# Tuning a minibinder against a ribonuclease P protein

The target is the ribonuclease P protein component from Chloroflexota: MHKKHRLRANADIERLRREGRSQAHPLLVILMLPNDREISRFGFAVGRRIGNAARRNQIKRRMREAVRHRLARQEVSSGWDVLLIARRPIAEASYQQVDEAIGLLLRRAKLVNEGLL

The starting binder has 94 residues: DLEELLRKAAQSKLILEVEIIDEFTGEKAKVRVYEEPEGEDVFILYIFPDGSKFVFLFLKKFWKQLIENGEIRDFLEDIAENWHELAETLSNNQ

A model of the two together, with the target as the first chain:
Amino acid sequence: MHKKHRLRANADIERLRREGRSQAHPLLVILMLPNDREISRFGFAVGRRIGNAARRNQIKRRMREAVRHRLARQEVSSGWDVLLIARRPIAEASYQQVDEAIGLLLRRAKLVNEGLL
Amino acid sequence: DLEELLRKAAQSKLILEVEIIDEFTGEKAKVRVYEEPEGEDVFILYIFPDGSKFVFLFLKKFWKQLIENGEIRDFLEDIAENWHELAETLSNNQ
């Protein structure tokens, strides 16, 4: 995923946790908040409860890829900071299930560009 | 935006009120679940002892699955633990 779309600073993530809008899914939670930028930024959190470091990195890569291909296709609205937080059941999900869950959450958060049709 | 979600929850039907123990903090939290009358969502409101609150949207279809599987309490506790784990991680990182 391109560097410009990465949400990394703890202060930005703390603000998002404090002020952001939240939606839960069986596999993950989305937090989102408008930013003052021309692009949307994405962060990914996979807690230690989910697995060892290798497992957590794999899950993070899958979530990142699900976002990346949507960004590459210009399916995502600009101007949002977004955090995707894995829940325990994601450890047993296929990539397709993770991808579908992220797609659903982004659409319901109204982060999807409807003008693609 | 939190205030908008709280207003929408107040206009919805309360369908569950329980107290959970957040095993991450050991603290009790009150959870209220409101069903959106004409929408697809429930609102899940957490109220913590320090007075802090947060609310999540959750699809009614997934909520119904939790009921059918007997997983409501486990789900509500898992969400609270994830929420506090994130806060602790952000506070403890250099």
């Amino acid at each position: 995923m391109h560097k410009k779309h990465r949400l990394r600073a703890n202060a930005d993530i703390e603000r998002l946790r404090r002020e952001g809008r939240s939606q839960a899914h069986p596999l993950l939670v989305i937090l989102m908040l408008p930013n003052d930028r021309e692009i949307s930024r994405f962060g990914f959190a996979v807690g230690r409860r989910i697995g060892n470091a290798a497992r957590r990195n794999q899950i993070k890569r899958r979530m990142r890829e699900a976002v990346r291909h949507r960004l590459a296709r210009q399916e995502v609205s600009s101007g949002w900071d977004v955090l995707l937080i894995a829940r325990r059941p994601i450890a047993e999900a296929s990539y397709q299930q993770v991808d579908e869950a992220i797609g659903l959450l982004l659409r319901r958060a109204k982060l999807v560009n409807e003008g693609l049709l | 935006d939190l205030e908008e979600l709280l207003r929408k929850a107040a206009q919805s039907k309360l369908i569950l009120e329980v107290e959970i123990i957040d095993e991450f903090t050991g603290e009790k939290a009150k959870v209220r679940v409101y069903e959106e009358p004409e929408g697809e969502d429930v609102f899940i409101l957490y109220i913590f002892p320090d007075g802090s609150k947060f609310v999540f949207l959750f699809l009614k279809k997934f909520w119904k699955q939790l009921i059918e599987n007997g997983e409501i309490r486990d789900f509500l506790e898992d969400i609270a633990e994830n929420w506090h784990e994130l806060a602790e991680t952000l506070s403890n990182n250099q």

The binder's strand 5 pairs with the target strand at Ser22 and Ala24, near target His25, Pro26, Leu104 and Arg108. Its helix 3 runs from target Arg49 and Arg87, across Leu31 and Leu83, to the target helix carrying Asn10, Ile13 and Arg17. Below, residues belong to the binder unless marked as the target's.

All complexes here are modelled, and the binding outcomes are predicted from them rather than measured. Each candidate is made from the best design so far, the incumbent.

## Helix 3 and the paired strand

Candidate 1 combines Asp1→Ser and Glu81→Ser. Asp1 grazes target Arg21, while Glu81 forms a salt bridge with target Arg49. With both in place, predicted binding is stronger than for the starting design. Ser81 hydrogen-bonds to that same Arg49, and Phe54 settles against target Ser22. A short polar group may fit better here, though neither change is isolated. This becomes the incumbent.

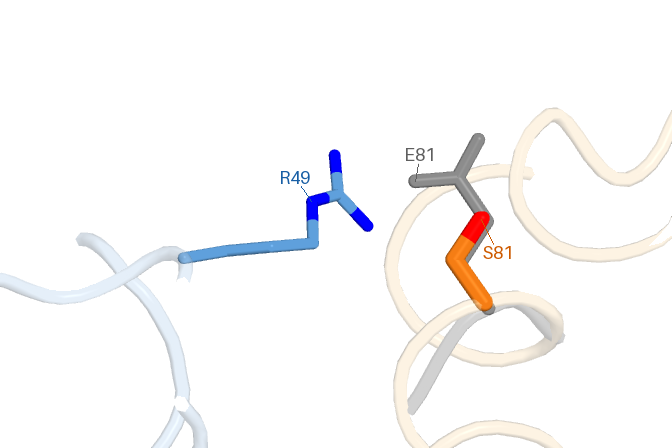
Glu81→Ser beside target Arg49, with the old side chain gray, the new one orange and the target blue. Here and below, any dashes link polar atoms that lie close in one sampled model; a bond that most other predictions lack is treated as absent in the text.

Candidate 2 makes Leu5→Met and Leu57→Glu. Leu5 rests on target Arg21; Leu57 provides the backbone pairing and touches target Gln23. The computed affinity is conserved, so the incumbent stays. Glu57 adds a salt bridge to target Arg21, perhaps offset by lost contacts with target Pro26 and Arg49.

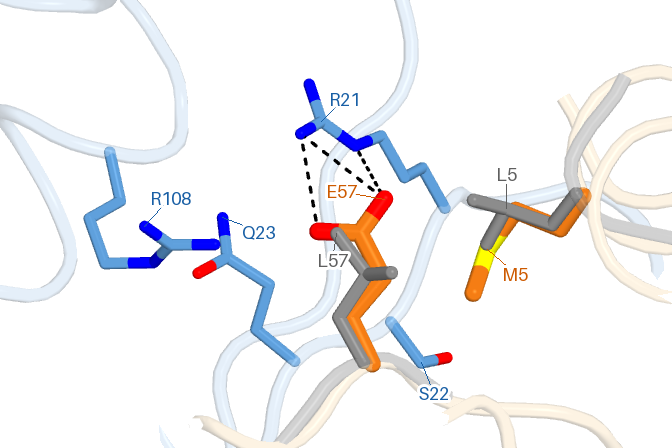
Leu57→Glu and Leu5→Met with target Arg21, Ser22 and Gln23.

Candidate 3 carries Leu59→Ala and Leu86→Ile. Leu59 lies against target Arg108, and Leu86 against target Arg17 and Leu83. Set against the incumbent, it is predicted to be a far weaker binder. Ala59 hardly reaches its arginine, Ile86 moves to target Ala45 and Ile85, and Leu90 loses some packing. Either change could be responsible.

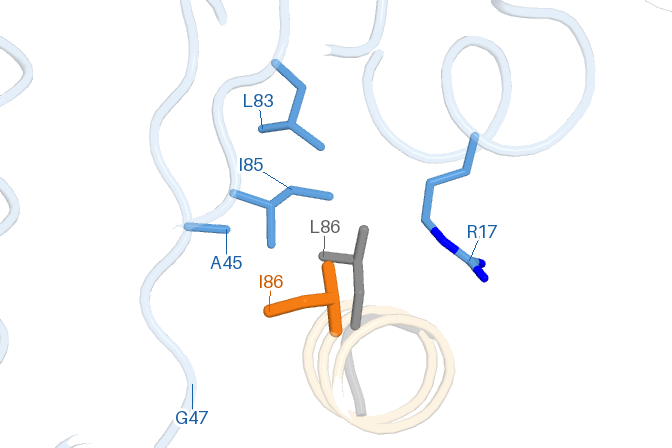
Leu86→Ile among target Arg17, Ala45, Leu83 and Ile85.

Candidate 4 tries Glu85→Thr and Leu90→Phe. Glu85 touches target Gly47 and hydrogen-bonds to the target's Arg48 backbone; Leu90 sits on target Asn10, Ile13 and Glu14. With these changes, modelled binding is weaker. Thr85 has no lasting contact, and Phe90 shifts toward target Leu7, Arg8 and Leu83. The ring's new packing apparently fails to repay what is lost.

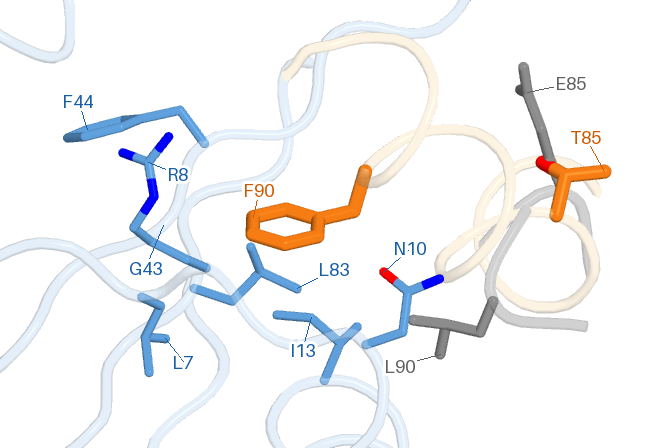
Leu90→Phe and Glu85→Thr near target Leu7, Asn10 and Ile13, with the old binder laid onto the new pose.

Candidate 5 pairs Phe75→Tyr with Leu86→Met. Phe75 leans on target Arg87, and Leu86 on target Arg17 and Leu83. Predicted affinity is badly compromised. Yet both replacements keep those partners, and Tyr75 adds hydrogen bonding to its arginine. Leu90 again stops packing against target Asn10 and Glu14, which may mean the helix seats less well.

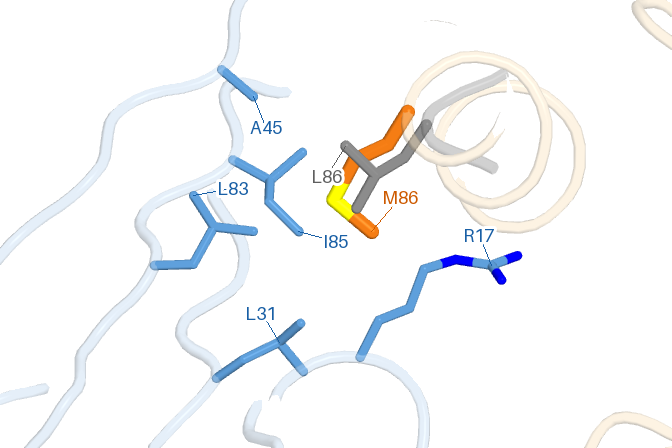
Leu86→Met among target Arg17, Leu83 and Ile85.

## Around target His25 and Arg108

Candidate 6 brings Ser1→Lys, Leu2→Tyr, Phe58→Gln and Phe62→Tyr. The first two positions only skim the target, whereas both phenylalanines cover target His25 and Pro26. This variant is a much weaker binder in the prediction. Tyr62 keeps its packing and hydrogen-bonds to the histidine, but Gln58 touches only target Ala24. Losing the ring at 58 is a plausible cause.

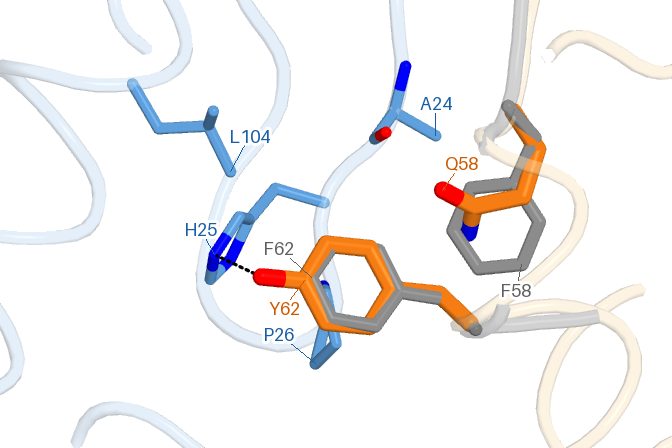
Phe62→Tyr and Phe58→Gln with target Ala24, His25, Pro26 and Leu104.

Candidate 7 makes Leu59→Asp and His84→Trp. Leu59 packs against target Arg108, and His84 brushes target Arg17. With the pair in place, binding is expected to be far weaker. Asp59 gains a salt bridge to target Arg108, but Trp84 finds no steady partner and the pose shifts. Arginine has a nonpolar stem, and covering it may matter more than pairing its charge.

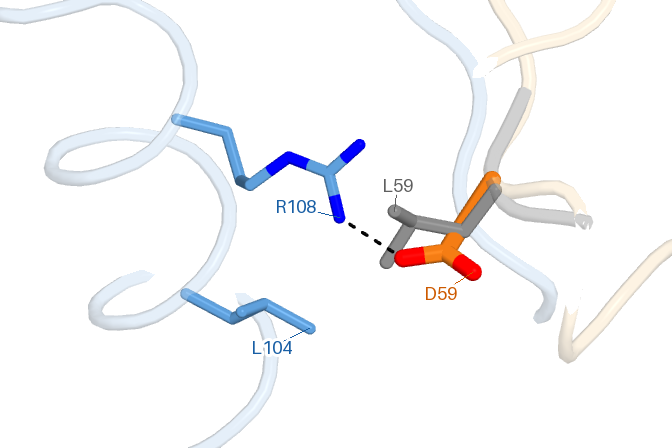
Leu59→Asp beside target Leu104 and Arg108.

Candidate 8 combines Phe56→Pro, Phe58→Tyr, Ile79→Leu and Asn82→Thr. Phe56 covers target Ser22 and Ala24, Phe58 spans target Ala24 to Pro26, Ile79 grazes target Val29 and Arg87, and Asn82 hydrogen-bonds to the target's Ala86 backbone. Together they give an improved predicted affinity, and all four carry forward.

Pro56 makes little contact, Tyr58 preserves the ring's packing, and Leu79 reaches target Ala24. Thr82 hydrogen-bonds to target Arg49, which Ser81 and Glu85 now pack against. A closer fit around that arginine may help, but no change can be credited alone.

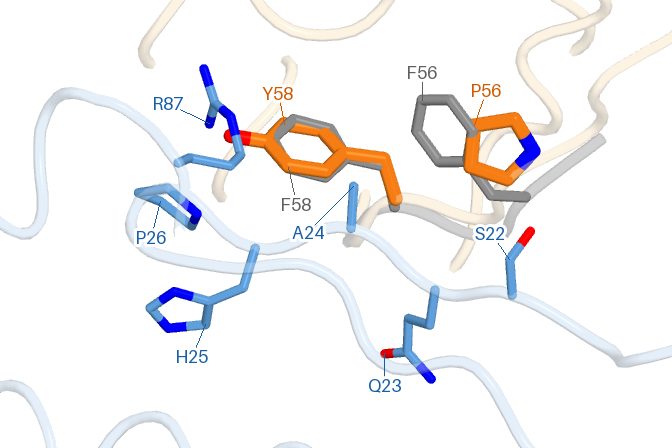
Phe58→Tyr and Phe56→Pro along target Ser22 to Pro26.

## The target's sheet and its flanking arginines

Candidate 9 carries Leu57→Ala and Leu86→Phe. Leu57 touches target Gln23, and Leu86 now contacts target Arg17, Leu83 and Ile85. Against the new incumbent, it is computed to be an equivalent binder and is not kept. Ala57 retains the strand pairing. Phe86 adds target Ile13 and Leu31, while Trp83 loses its backbone hydrogen bond with target Arg17, so gains and losses may cancel.

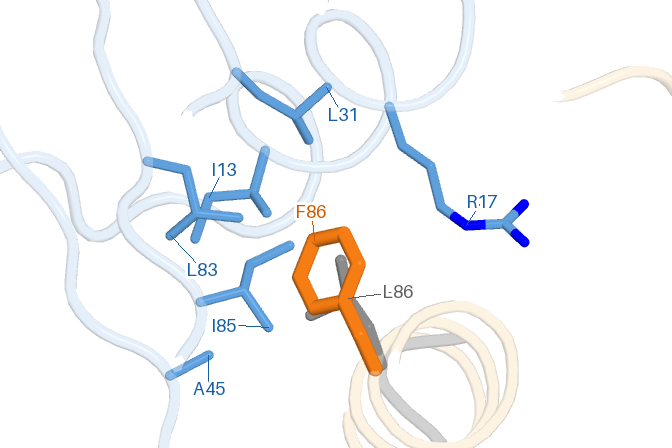
Leu86→Phe among target Ile13, Arg17, Leu31, Leu83 and Ile85.

Candidate 10 couples Leu2→Lys with the same Leu86→Phe. Leu2 has no stable target contact, and Leu86 sits as just described. With these in place, predicted binding is far weaker, and no reliable pose emerges. Since Phe86 is tolerated alongside Ala57, suspicion falls on Lys2 or the combination, but there are no contacts to explain it.

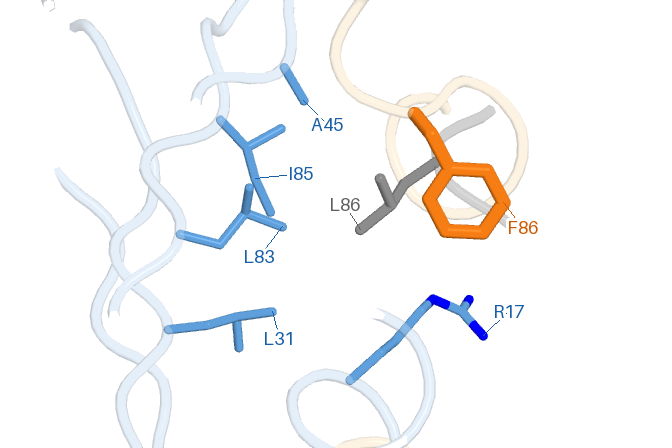
Leu86→Phe near target Arg17, Leu83 and Ile85, with the variant laid onto the incumbent's pose.

Candidate 11 makes Phe75→Asp, Asp78→Tyr, Leu86→Asp and Leu90→Val. Phe75 rests on target Arg87, Asp78 forms salt bridges with target Arg49 and Arg87, and the leucines pack near target Ile13 and Arg17. Computed affinity drops sharply, and the binder cannot be placed with confidence. Removing a paired charge while putting new ones at packing positions is probably costly.

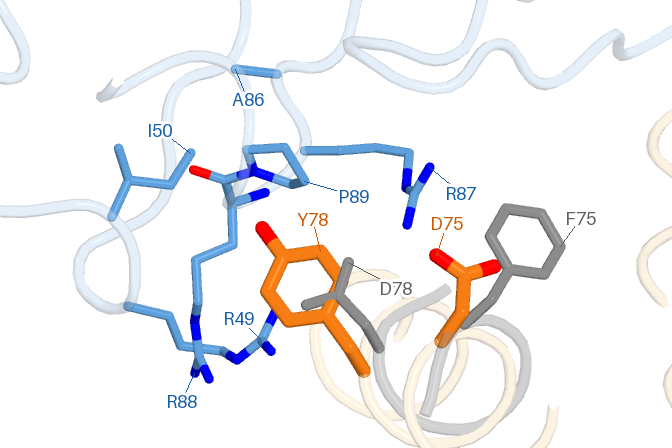
Asp78→Tyr and Phe75→Asp near target Arg49 and Arg87, with the variant laid onto the incumbent's pose.

Candidate 12 tries Ser12→Met, at a position without steady target contact, and Leu57→Ala, beside target Gln23. The variant is predicted to bind about as well, so the incumbent stays. Met12 remains uninvolved, and Ala57 loses the glutamine contact but keeps the pairing. Position 57 seems to work mainly through its backbone.

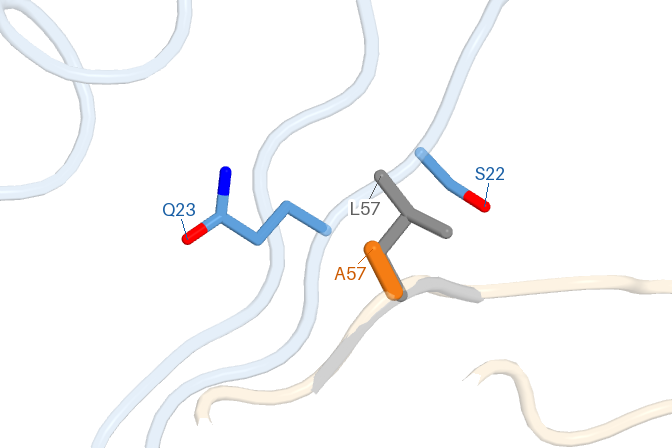
Leu57→Ala beside target Ser22 and Gln23.

Candidate 13 pairs Leu59→Ile with Glu85→Asp. Leu59 lies on target Arg108, while Glu85 hydrogen-bonds to the backbone of target Arg48 and Arg49. With both present, modelled binding is much weaker. Ile59 keeps its contact, but Asp85 touches only target Gly47 and the pose moves. Aspartate, one carbon shorter, probably cannot reach those backbone groups, though isoleucine's branching may also matter.

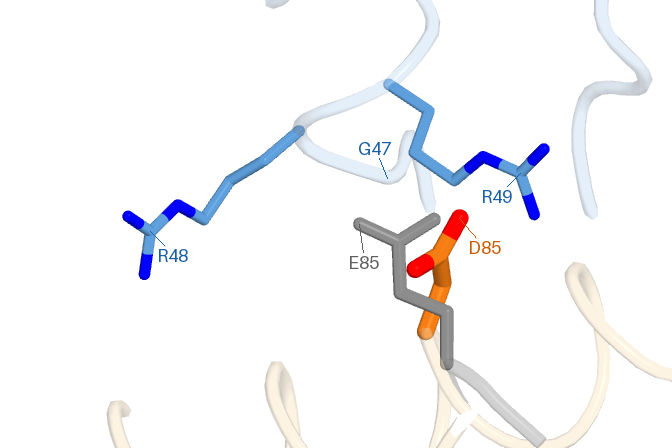
Glu85→Asp with target Gly47, Arg48 and Arg49.

Candidate 14 brings Phe62→Asn and Ala87→Tyr. Phe62 covers target His25, Pro26 and Leu104, and Ala87 skims target Arg17. The expected affinity is severely compromised. Asn62 only grazes target Gln23 and Ala24, and Tyr87 makes no lasting contact. Uncovering the patch likely outweighs a new salt bridge between Glu88 and target Arg48.

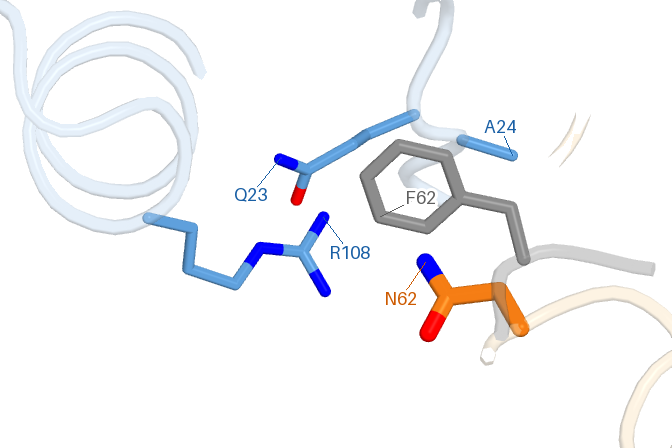
Phe62→Asn near target Gln23, Ala24 and Arg108, with the old binder laid onto the new pose.

## The binder's loops and helix 3

Candidate 15 combines Phe24→Tyr, Glu40→Ser, Leu57→Ser and Leu86→Asn. Phe24 touches target Arg49, Glu40 pairs with target Arg108, Leu57 meets target Gln23, and Leu86 contacts target Arg17, Leu83 and Ile85. It is an equivalent binder by prediction and is not adopted. Tyr24 keeps its packing and Ser57 the strand pairing, while the lost Glu40 salt bridge appears dispensable. Asn86 hydrogen-bonds to target Arg17, perhaps compensating for reduced packing.

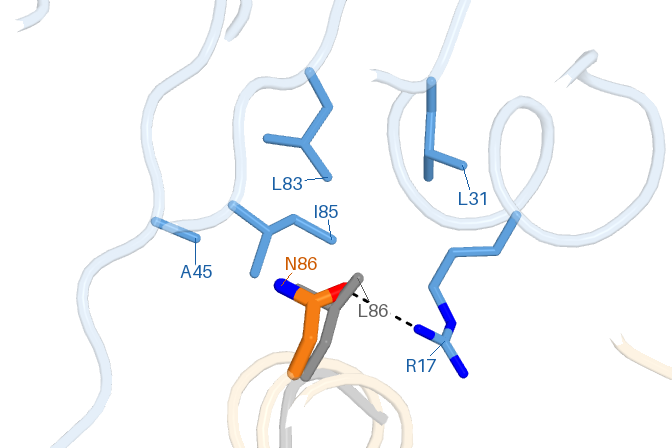
Leu86→Asn among target Arg17, Leu83 and Ile85.

Candidate 16 makes Glu23→Tyr, Phe24→Met, Phe75→Val and Leu79→Met. Glu23 grazes target Arg88; the others pack against target Arg49, Arg87 and Ala24, respectively. With these in place, computed binding is weaker. Tyr23 has no steady partner, Met24 and Val75 scarcely reach their arginines, and Met79 turns to target Arg87. Flat rings stack well on arginine, so their removal may explain the decline.

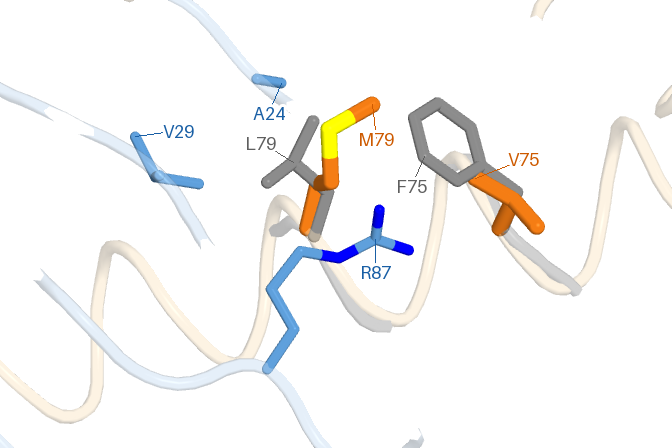
Leu79→Met and Phe75→Val with target Ala24, Val29 and Arg87.

Candidate 17 carries Glu23→Asp, Phe54→Gln, Leu79→Val and Asn93→Leu. Glu23 and Phe54 lightly touch target Arg88 and Ser22, Leu79 meets target Ala24, and Asn93 has a backbone hydrogen bond with target Asn10. Predicted affinity falls steeply. Asp23 and Gln54 stay marginal, Val79 loses the alanine, and Leu93 trades the hydrogen bond for packing on target Ile13. Helix 3 may be less well anchored, though the cause is not isolated.

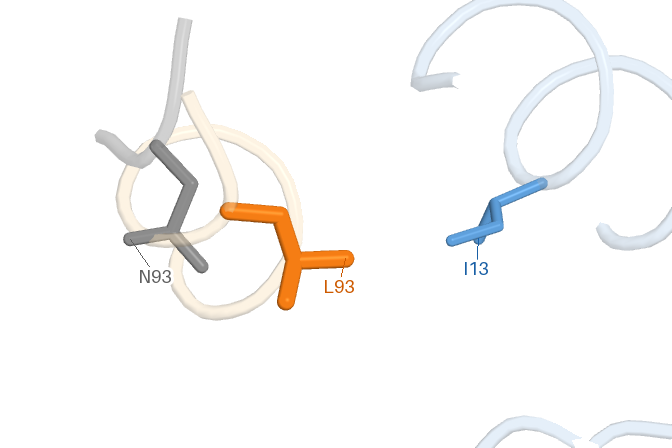
Asn93→Leu beside target Ile13, with the old binder laid onto the new pose.

## The whole interface

The best design by prediction is candidate 8, which carries Asp1→Ser, Phe56→Pro, Phe58→Tyr, Ile79→Leu, Glu81→Ser and Asn82→Thr and has a confidently modelled interface.

Its sequence is: SLEELLRKAAQSKLILEVEIIDEFTGEKAKVRVYEEPEGEDVFILYIFPDGSKFVPLYLKKFWKQLIENGEIRDFLEDLASTWHELAETLSNNQ

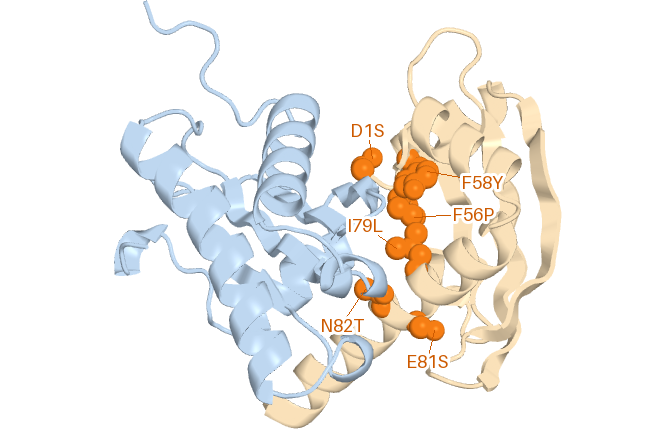
The final complex, with the target pale blue, the binder pale orange and side chains that differ from the start as orange spheres.

Because the changes come in groups, each preference is an inference. Around the paired strand, the predictions favor backbone hydrogen bonds from position 57 to target Ser22 and Ala24, with considerable freedom in the side chain. They also favor aromatic rings at 58 and 62 over target His25 and Pro26, and leucine at 59 against target Arg108.

Along helix 3, they favor Phe75 on target Arg87, Asp78 between target Arg49 and Arg87, leucine at 79, small polar residues at 81 and 82, and glutamate's reach at 85. Trp83, never varied, covers target Arg17 and Leu31, while Leu90 and Asn93 hold the helix end near target Asn10. Position 86 depends on context: leucine serves, and phenylalanine or asparagine is tolerated in some combinations.

The predictions argue against replacing the contacting rings with small or polar groups, shortening Glu85, or substituting Leu59 or Leu90. Although this site is rich in arginine, an added salt bridge appears to be a poor trade for existing packing.